How does a small protein grip a surface where oily and charged side chains sit side by side? Covering nonpolar groups releases ordered water, but covering a charge is costly unless it finds a partner. That is the problem at this site on riboflavin synthase from Methanothermobacter thermautotrophicus, a mixed patch of helices and loops. Every structure and binding effect here, however plausible, is computed rather than measured.

The target: MIKVGICDTTFARYDMGGAAIDELKKHTAGIKIIRRTVPGIKDLPVACKKLIEEEGCEMVMALGMPGPEEKDKVCAHEASTGLIQAQLMTNTHILEVFVHEDEEDDPEELKVLADNRAREHAQNLIMMLFKPDRLTREAGMGLREGKPDAGPL

The starting minibinder: QNYASDEESEEIILAYFDVLLELRSVKREEQRAKRSGKYTKKAKYAFKKEIRRLERKLKKLRKKQ

Folding the sequences together gives this model.
Amino acid sequence: MIKVGICDTTFARYDMGGAAIDELKKHTAGIKIIRRTVPGIKDLPVACKKLIEEEGCEMVMALGMPGPEEKDKVCAHEASTGLIQAQLMTNTHILEVFVHEDEEDDPEELKVLADNRAREHAQNLIMMLFKPDRLTREAGMGLREGKPDAGPL
Amino acid sequence: QNYASDEESEEIILAYFDVLLELRSVKREEQRAKRSGKYTKKAKYAFKKEIRRLERKLKKLRKKQ
């Protein structure tokens, strides 16, 4: 049984981890989900590394909702850098799913965006695990998660 | 040995994901039609019919897992 890690934060204002888990379970019973929740996005790299190394997760989703201020965007960049390092150290994909609080002004639209992005990245995880050759067929199509595709040039 | 059972289970899982990819493609095409102003009543009916068909296939394949 393939182990998948889900790592999210209490700082996030939407249950993106729950949305991702619901989406994964909708499509397969063939994975074991191991969830871990940390206070903030800078805590995600170590938690994801532990899910890979200590729990044997073959892939991990790291989900967060950084704040809207400049210092929050700097914090998000630091967290993203740490997640890239954790991937290289473990030779394992960690799918970063960040929704910044200022991506939508309307709170209800922000909630819809966060839910959609989490679920579409959960589908990307499934494709990376089970149908990686099918992703090549979509190369250059300008696919987006949580918002409309940009389309090919 | 249970190789046939493992292979049959893998085939069902892979078939499920092939249908899921089809469904994602159809939904993306529907979204493009809406954005381009080509979402006629006829197009809407055709998209809904195809999405329902694919969703039923997914349900059937999911139950086999």
């Amino acid at each position: 049984m393939i182990k998948v890690g889900i790592c999210d934060t209490t700082f996030a204002r939407y249950d993106m981890g729950g949305a991702a888990i619901d989406e994964l379970k909708k499509h397969t019973a063939g994975i074991k989900i191991i969830r871990r929740t940390v206070p903030g996005i800078k805590d995600l790299p170590v938690a994801c590394k532990k899910l890979i190394e200590e729990e044997g997760c073959e892939m991990v989703m790291a989900l967060g909702m950084p704040g809207p201020e400049e210092k929050d965007k700097v914090c998000a960049h630091e967290a993203s850098t740490g997640l890239i390092q954790a991937q290289l150290m473990t030779n394992t994909h960690i799918l970063e799913v960040f929704v910044h609080e200022d991506e939508e002004d309307d709170p209800e639209e922000l909630k819809v965006l966060a839910d959609n992005r989490a679920r579409e990245h959960a589908q990307n995880l499934i494709m990376m695990l089970f149908k990686p050759d099918r992703l090549t067929r979509e190369a250059g199509m300008g696919l987006r998660e949580g918002k409309p595709d940009a389309g090919p040039l | 040995q249970n190789y046939a059972s493992d292979e049959e289970s893998e085939e069902i899982i892979l078939a499920y994901f092939d249908v899921l990819l089809e469904l994602r493609s159809v939904k993306r095409e529907e979204q493009r039609a809406k954005r381009s102003g080509k979402y006629t009543k006829k197009a809407k009916y055709a998209f809904k019919k195809e999405i329902r068909r694919l969703e039923r296939k997914l349900k059937k394949l999911r139950k086999k897992q």

This 65-residue binder has no reliable modelled position on the target. Each variant is built on the best design so far and compared with it. Replacements are always in the binder, and positions lie in its first helix unless noted.

Replacing R with L at position 24, Q with F at 31 and R with A at 35 is likely to be detrimental to binding. Three polar side chains become nonpolar, yet no dependable pose emerges, so no contacts explain the result.

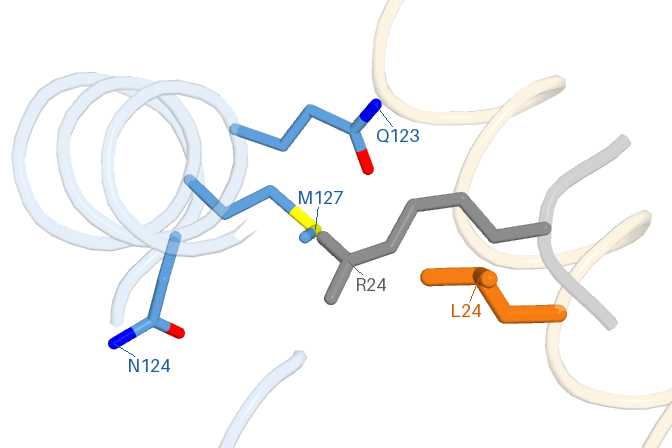
R to L at position 24 with target Q123, N124 and M127, showing the old side chain in gray, the new in orange and target residues in blue. Dashes in these pictures mark polar contacts in a single prediction; only those that persist from model to model count as bonds in the text.

Here is the call for F to Y at position 17, D to E at 18, R to D at 24 and R to A at 62, in the second helix: predicted binding is down. The binder becomes less positive and remains unplaced.

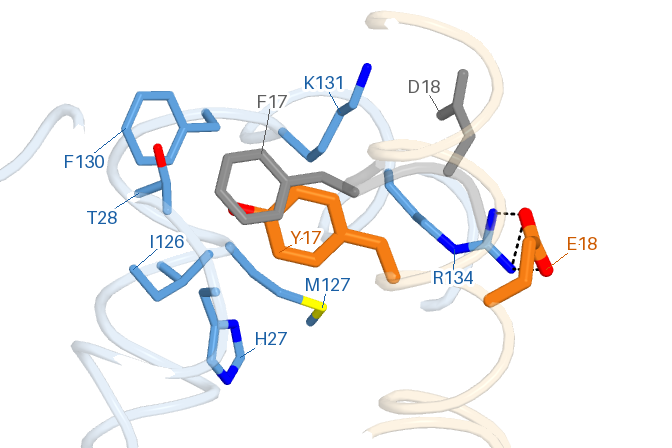
F to Y at position 17 and D to E at 18, with target F130, K131 and R134.

Changing R to W at position 62 alone weakens the modelled association. A large aromatic group on the second helix does not settle the binder against the target.

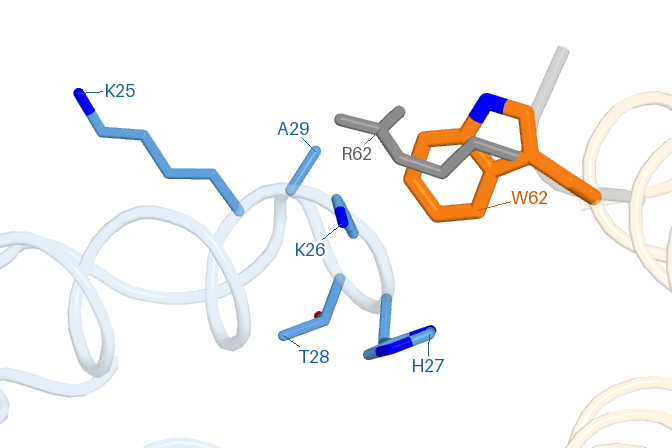
R to W at position 62, with target K25, K26 and H27.

The combination of F to Y at position 17, D to F at 18, R to L at 28 and Q to K at 31 probably hurts binding. Two charged positions turn hydrophobic, still without a trustworthy pose.

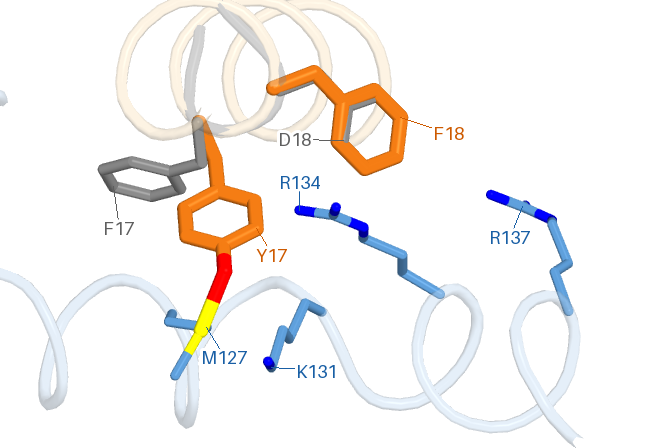
F to Y at position 17 and D to F at 18, with target M127, K131 and R134 and the old binder laid onto the new pose.

For I to L at position 13, F to Y at 17, L to I at 21 and R to K at 24, the forecast is weaker binding. These conservative replacements adjust shape more than chemistry, and the binder's placement stays uncertain.

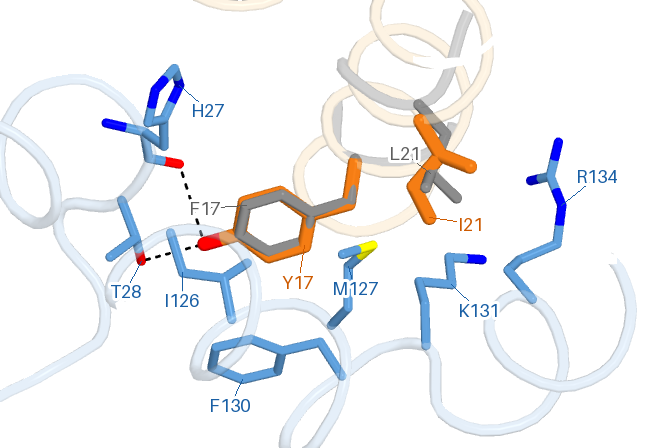
F to Y at position 17 and L to I at 21, with target I126, M127 and F130.

Together, L to F at position 14, F to T at 17 and R to F at 28 loosen the predicted association. Aromatic bulk is redistributed along the helix, but no credible interface forms.

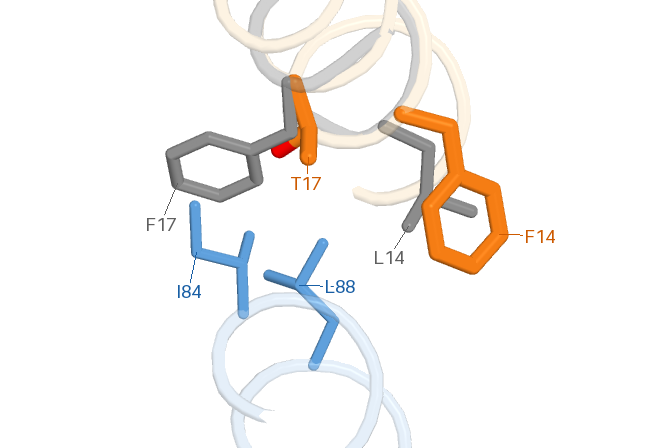
F to T at position 17 and L to F at 14, with target I84 and L88 and the old binder laid onto the new pose.

A variant with Y to A at position 16, R to E at both 24 and 28, and R to N at 62 is expected to bind less well. It sheds a ring and much positive charge, though without a pose neither can be blamed.

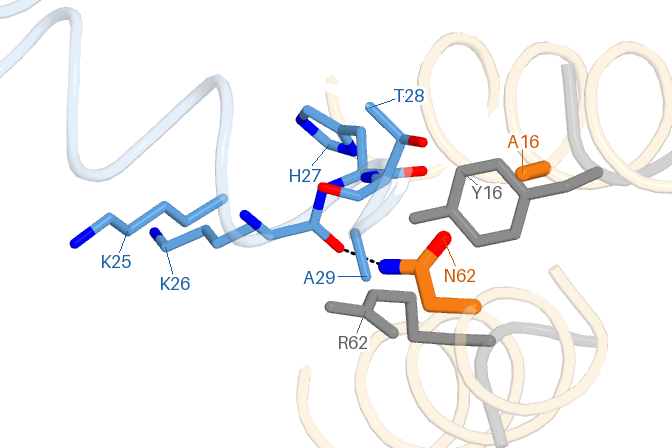
R to N at position 62 and Y to A at 16, with target K26, H27 and T28.

The call for I to F at position 13, L to M at 20, L to K at 21 and R to K at 62 is that computed binding falls. Position 21 trades a hydrophobic side chain for a charged one, and the binder again finds no definite site.

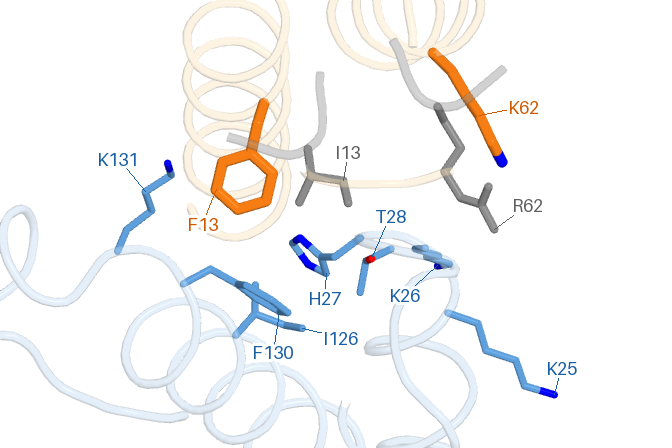
R to K at position 62 and I to F at 13, with target K26, H27 and F130.

Swapping L to F at position 20, R to H at 24, R to Y at 28 and R to D at 35 weakens the modelled association. Rings and an acid arrive as three arginines leave, with no reliable contacts to interpret.

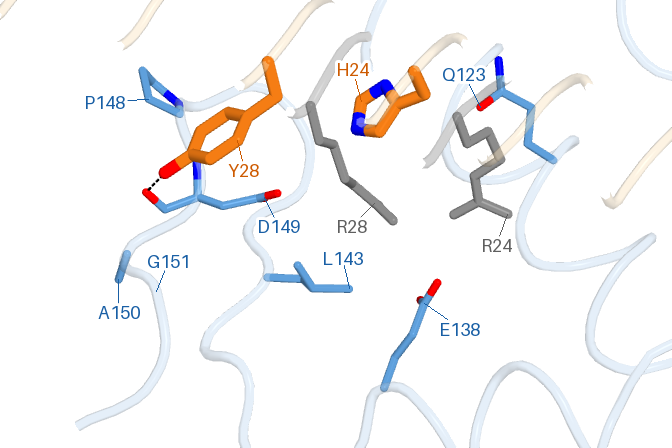
R to Y at position 28 and R to H at 24, with target Q123, L143 and D149.

On its own, R to Y at position 28 is likely to be detrimental. This isolates a preference for arginine over tyrosine here, although the unresolved pose cannot say why.

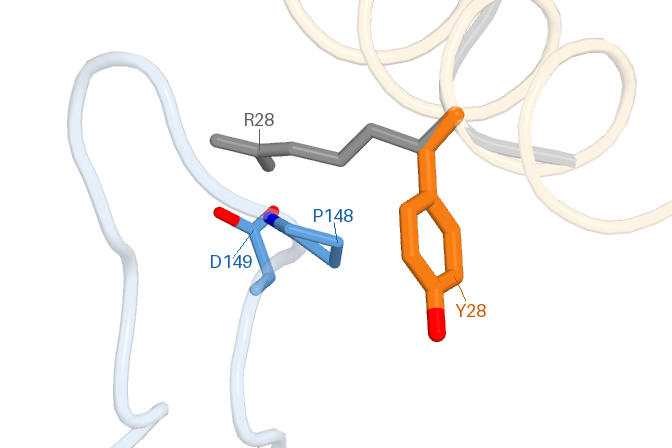
R to Y at position 28, with target P148 and D149 and the old binder laid onto the new pose.

For R to I at position 35, predicted binding is roughly flat. Losing this charge makes little difference to a binder that has no settled position, and the replacement is not kept.

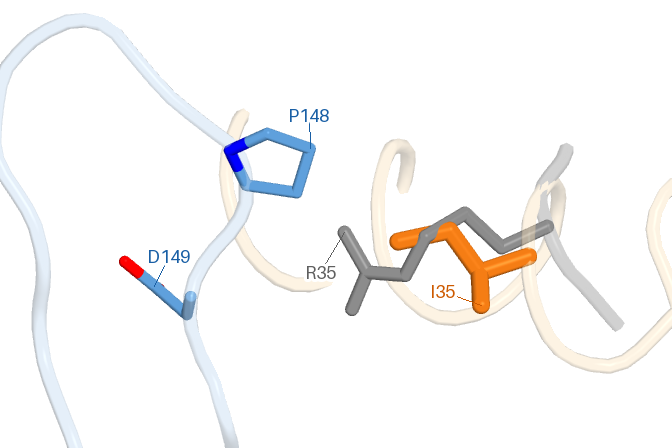
R to I at position 35, with target P148 and D149.

Changing R to F at position 24, R to Y at 35 and Q to N at 65, in the binder's tail, weakens the computed association. The added rings bring no convincing pose, so the starting sequence remains the best design so far.

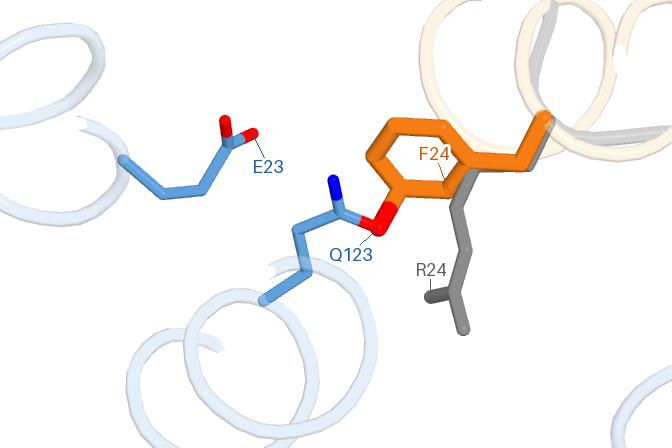
R to F at position 24, with target E23 and Q123 and the old binder laid onto the new pose.

Replacing L with F at position 21 is likely to be hugely beneficial for binding. The binder now takes a well-defined pose. F21 rests against target Q123, I126, M127, K131 and R134, and its backbone hydrogen-bonds to R134.

Target I126 and M127 are hydrophobic, and lysine and arginine have long hydrocarbon stems beneath their charged tips. A broad, flat ring can plausibly cover this surface better than the smaller, branched leucine. As the only replacement, F21 earns the credit and is carried forward.

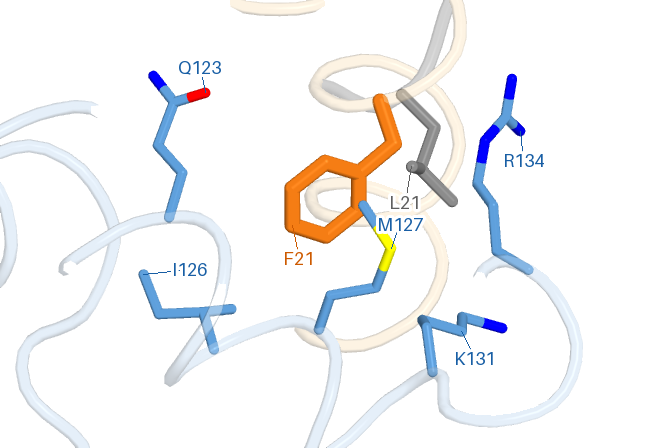
L to F at position 21, with target Q123, I126, M127, K131 and R134.

Here is the call for I to Q at position 13, L to F at 20 and E to D at 22: predicted binding is up. Where I13 had no lasting contact, Q13 hydrogen-bonds to the backbone of target H27 and to T28, against which it also packs. F20 keeps the leucine's contact with H27 and reaches Q123 too. D22 preserves the salt bridge to target R134, which binder D18 now also engages.

In exchange, F21 loses its contact with K131 and its backbone bond to R134, and binder R62 lets go of the target's K25 backbone. The new polar contacts and wider packing may outweigh these losses, but no single replacement can be credited. All three are kept.

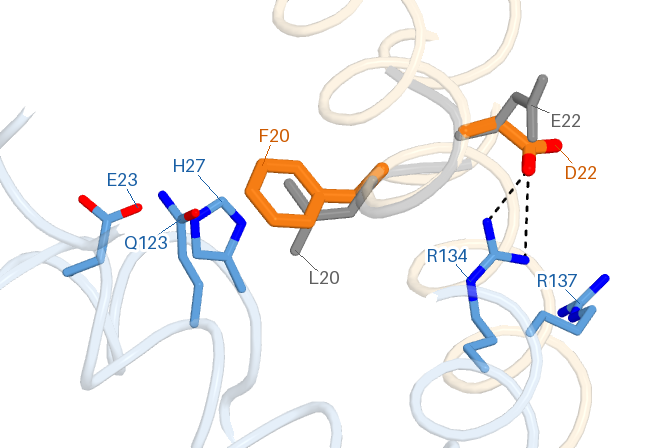
L to F at position 20 and E to D at 22, with target H27, Q123 and R134.

Changing D to Q at position 18 weakens the modelled association. D18 forms salt bridges with target K131 and R134, whereas neutral Q18 only hydrogen-bonds to and leans on K131. F21 regains its backbone bond to R134 and R62 bonds to the target's K26 backbone, but these do not compensate. The negative charge appears to matter between two basic neighbours, and D18 stays.

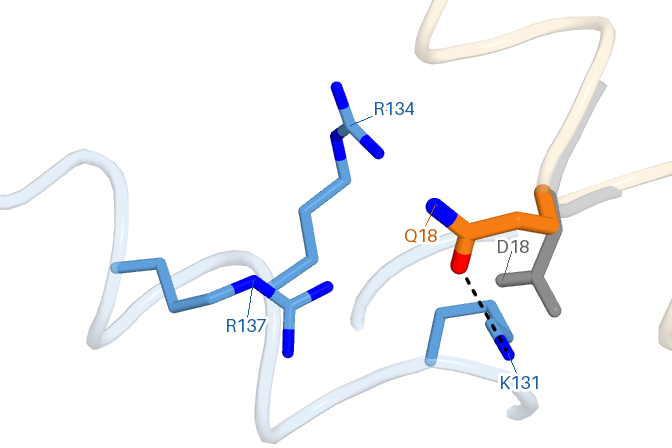
D to Q at position 18, with target K131, R134 and R137.

A variant with L to S at position 14, F to L at 17, and K to R at 57 and K to A at 63 in the second helix probably helps binding. L14 only grazed target F130 and K131, while the hydroxyl of S14 hydrogen-bonds to K131. L17 gives up the phenylalanine's reach to H27 and T28 but holds on to I126, F130 and K131. Positions 57 and 63 make no persistent target contact before or after.

Elsewhere, binder F21 settles back onto K131, R24 packs against Q123 and R32 against D149, while Q13 loses its hydrogen bond to T28. Smaller side chains at 14 and 17 may let the helix seat better, though their effects are not separated. All four replacements carry forward.

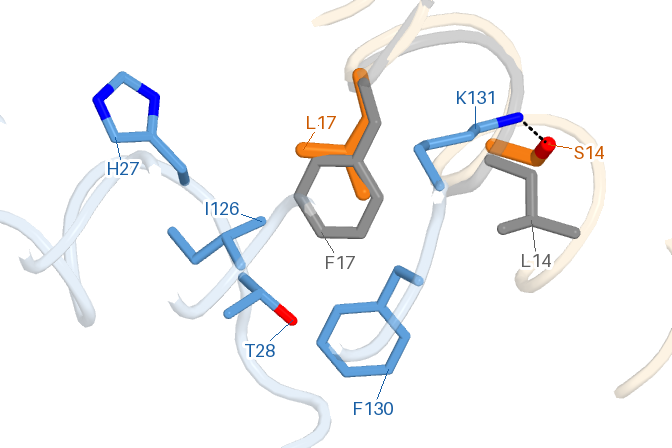
F to L at position 17 and L to S at 14, with target I126, F130 and K131.

For Y to I at position 16, F to I at 21, R to K at 24 and R to E at 35, predicted binding is sharply down. I16 loses the tyrosine's hydrogen bond and packing with target H27. I21 no longer reaches Q123 or I126. K24 bonds to Q123 alone, where arginine also packed on it and bonded to N124. E35 just brushes P148 and drops the bond to the backbone of D149, an acid that may repel it.

Binder Q13 also detaches, and R28 trades its salt bridge with target E120 for contact with L143. With losses all along the helix, the blame cannot be divided, and the variant is discarded.

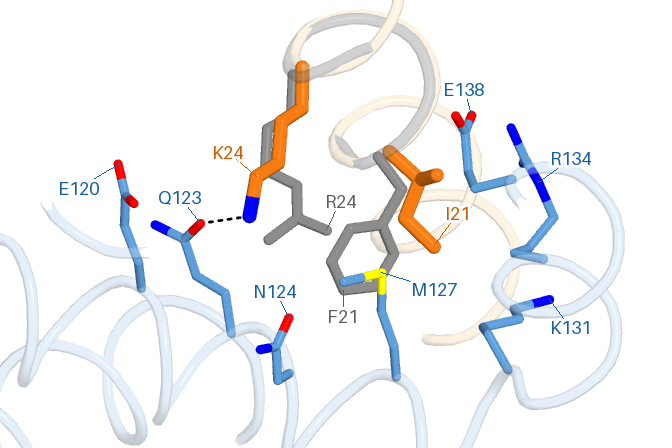
F to I at position 21 and R to K at 24, with target Q123, N124 and M127.

Together, L to Y at position 17, F to P at 21, R to F at 28 and R to A at 32 greatly weaken the computed association. The defined pose disappears. Proline removes the ring at 21 and, lacking a backbone NH, tends to disrupt helices. The lost arginines had paired with target acids, R28 with E120 and D149 and R32 with D149, while Y17 adds bulk and polarity beside I126 and F130. Any of these could contribute, and none is kept.

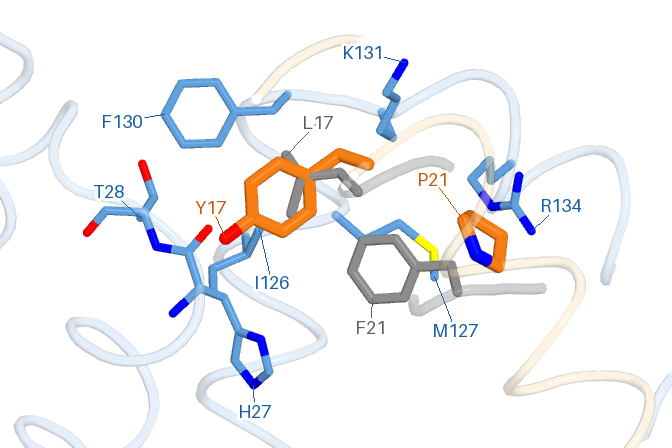
L to Y at position 17 and F to P at 21, with target I126, M127 and F130 and the variant laid onto the earlier design's pose.

Replacing Y with F at position 16, F with I at 20, F with M at 21 and R with K at 62 is likely to be severely detrimental. F16 still lies against target H27 but has no hydroxyl to bond with it. I20 loses Q123, M21 retains only M127 and R134, and K62 drops the bond to the K26 backbone. Binder Q13 comes away too, and R32 stops packing on D149. Similar chemistry seems a poor substitute for the right shape and hydrogen-bonding groups, though the four effects are entangled.

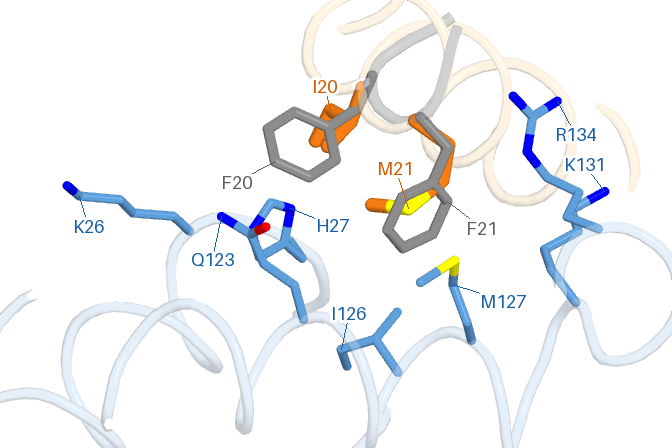
F to M at position 21 and F to I at 20, with target H27, Q123 and M127.

The best design overall therefore carries Q13, S14, L17, F20, F21, D22, R57 and A63. It has a confidently modelled interface and is predicted to bind far better than the start.

Its sequence: QNYASDEESEEIQSAYLDVFFDLRSVKREEQRAKRSGKYTKKAKYAFKKEIRRLERRLKKLRAKQ

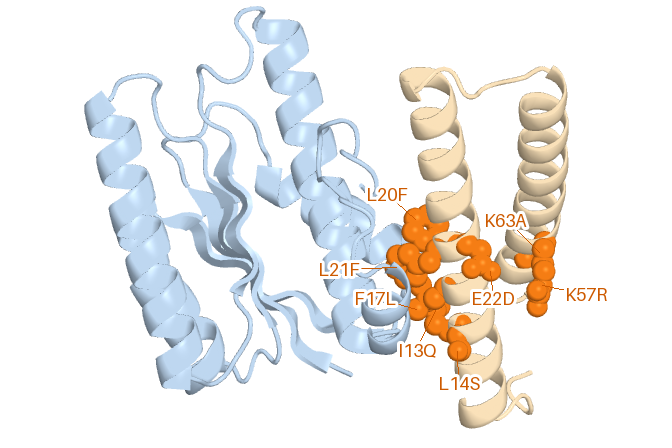
The final complex, with the target pale blue, the binder pale orange and side chains that differ from the start as orange spheres.

The predictions favor a helix anchored by phenylalanine at position 21, spread over target I126, M127 and their long polar neighbours. Leucine at 17 and phenylalanine at 20 extend that packing toward F130 and H27. Acids at 18 and 22 meet the basic patch of K131 and R134, and serine at 14 bonds to K131. Glutamine at 13, tyrosine at 16 and arginine at 62 hydrogen-bond to the target's K26 to T28 stretch. At the other end, arginines suit 24 for Q123 and N124, 28 and 32 for the acids around D149, and 35 for the P148 and D149 loop.

The clearest evidence, from single replacements, favors the ring at 21 and the charge at 18, while most other preferences rest on contacts and grouped changes. The predictions argue against neutralizing D18, putting an aliphatic residue or proline at 21, or stripping out the arginines that face the target. Hydrophobic bulk is favored where it fits, with the surrounding charges given partners.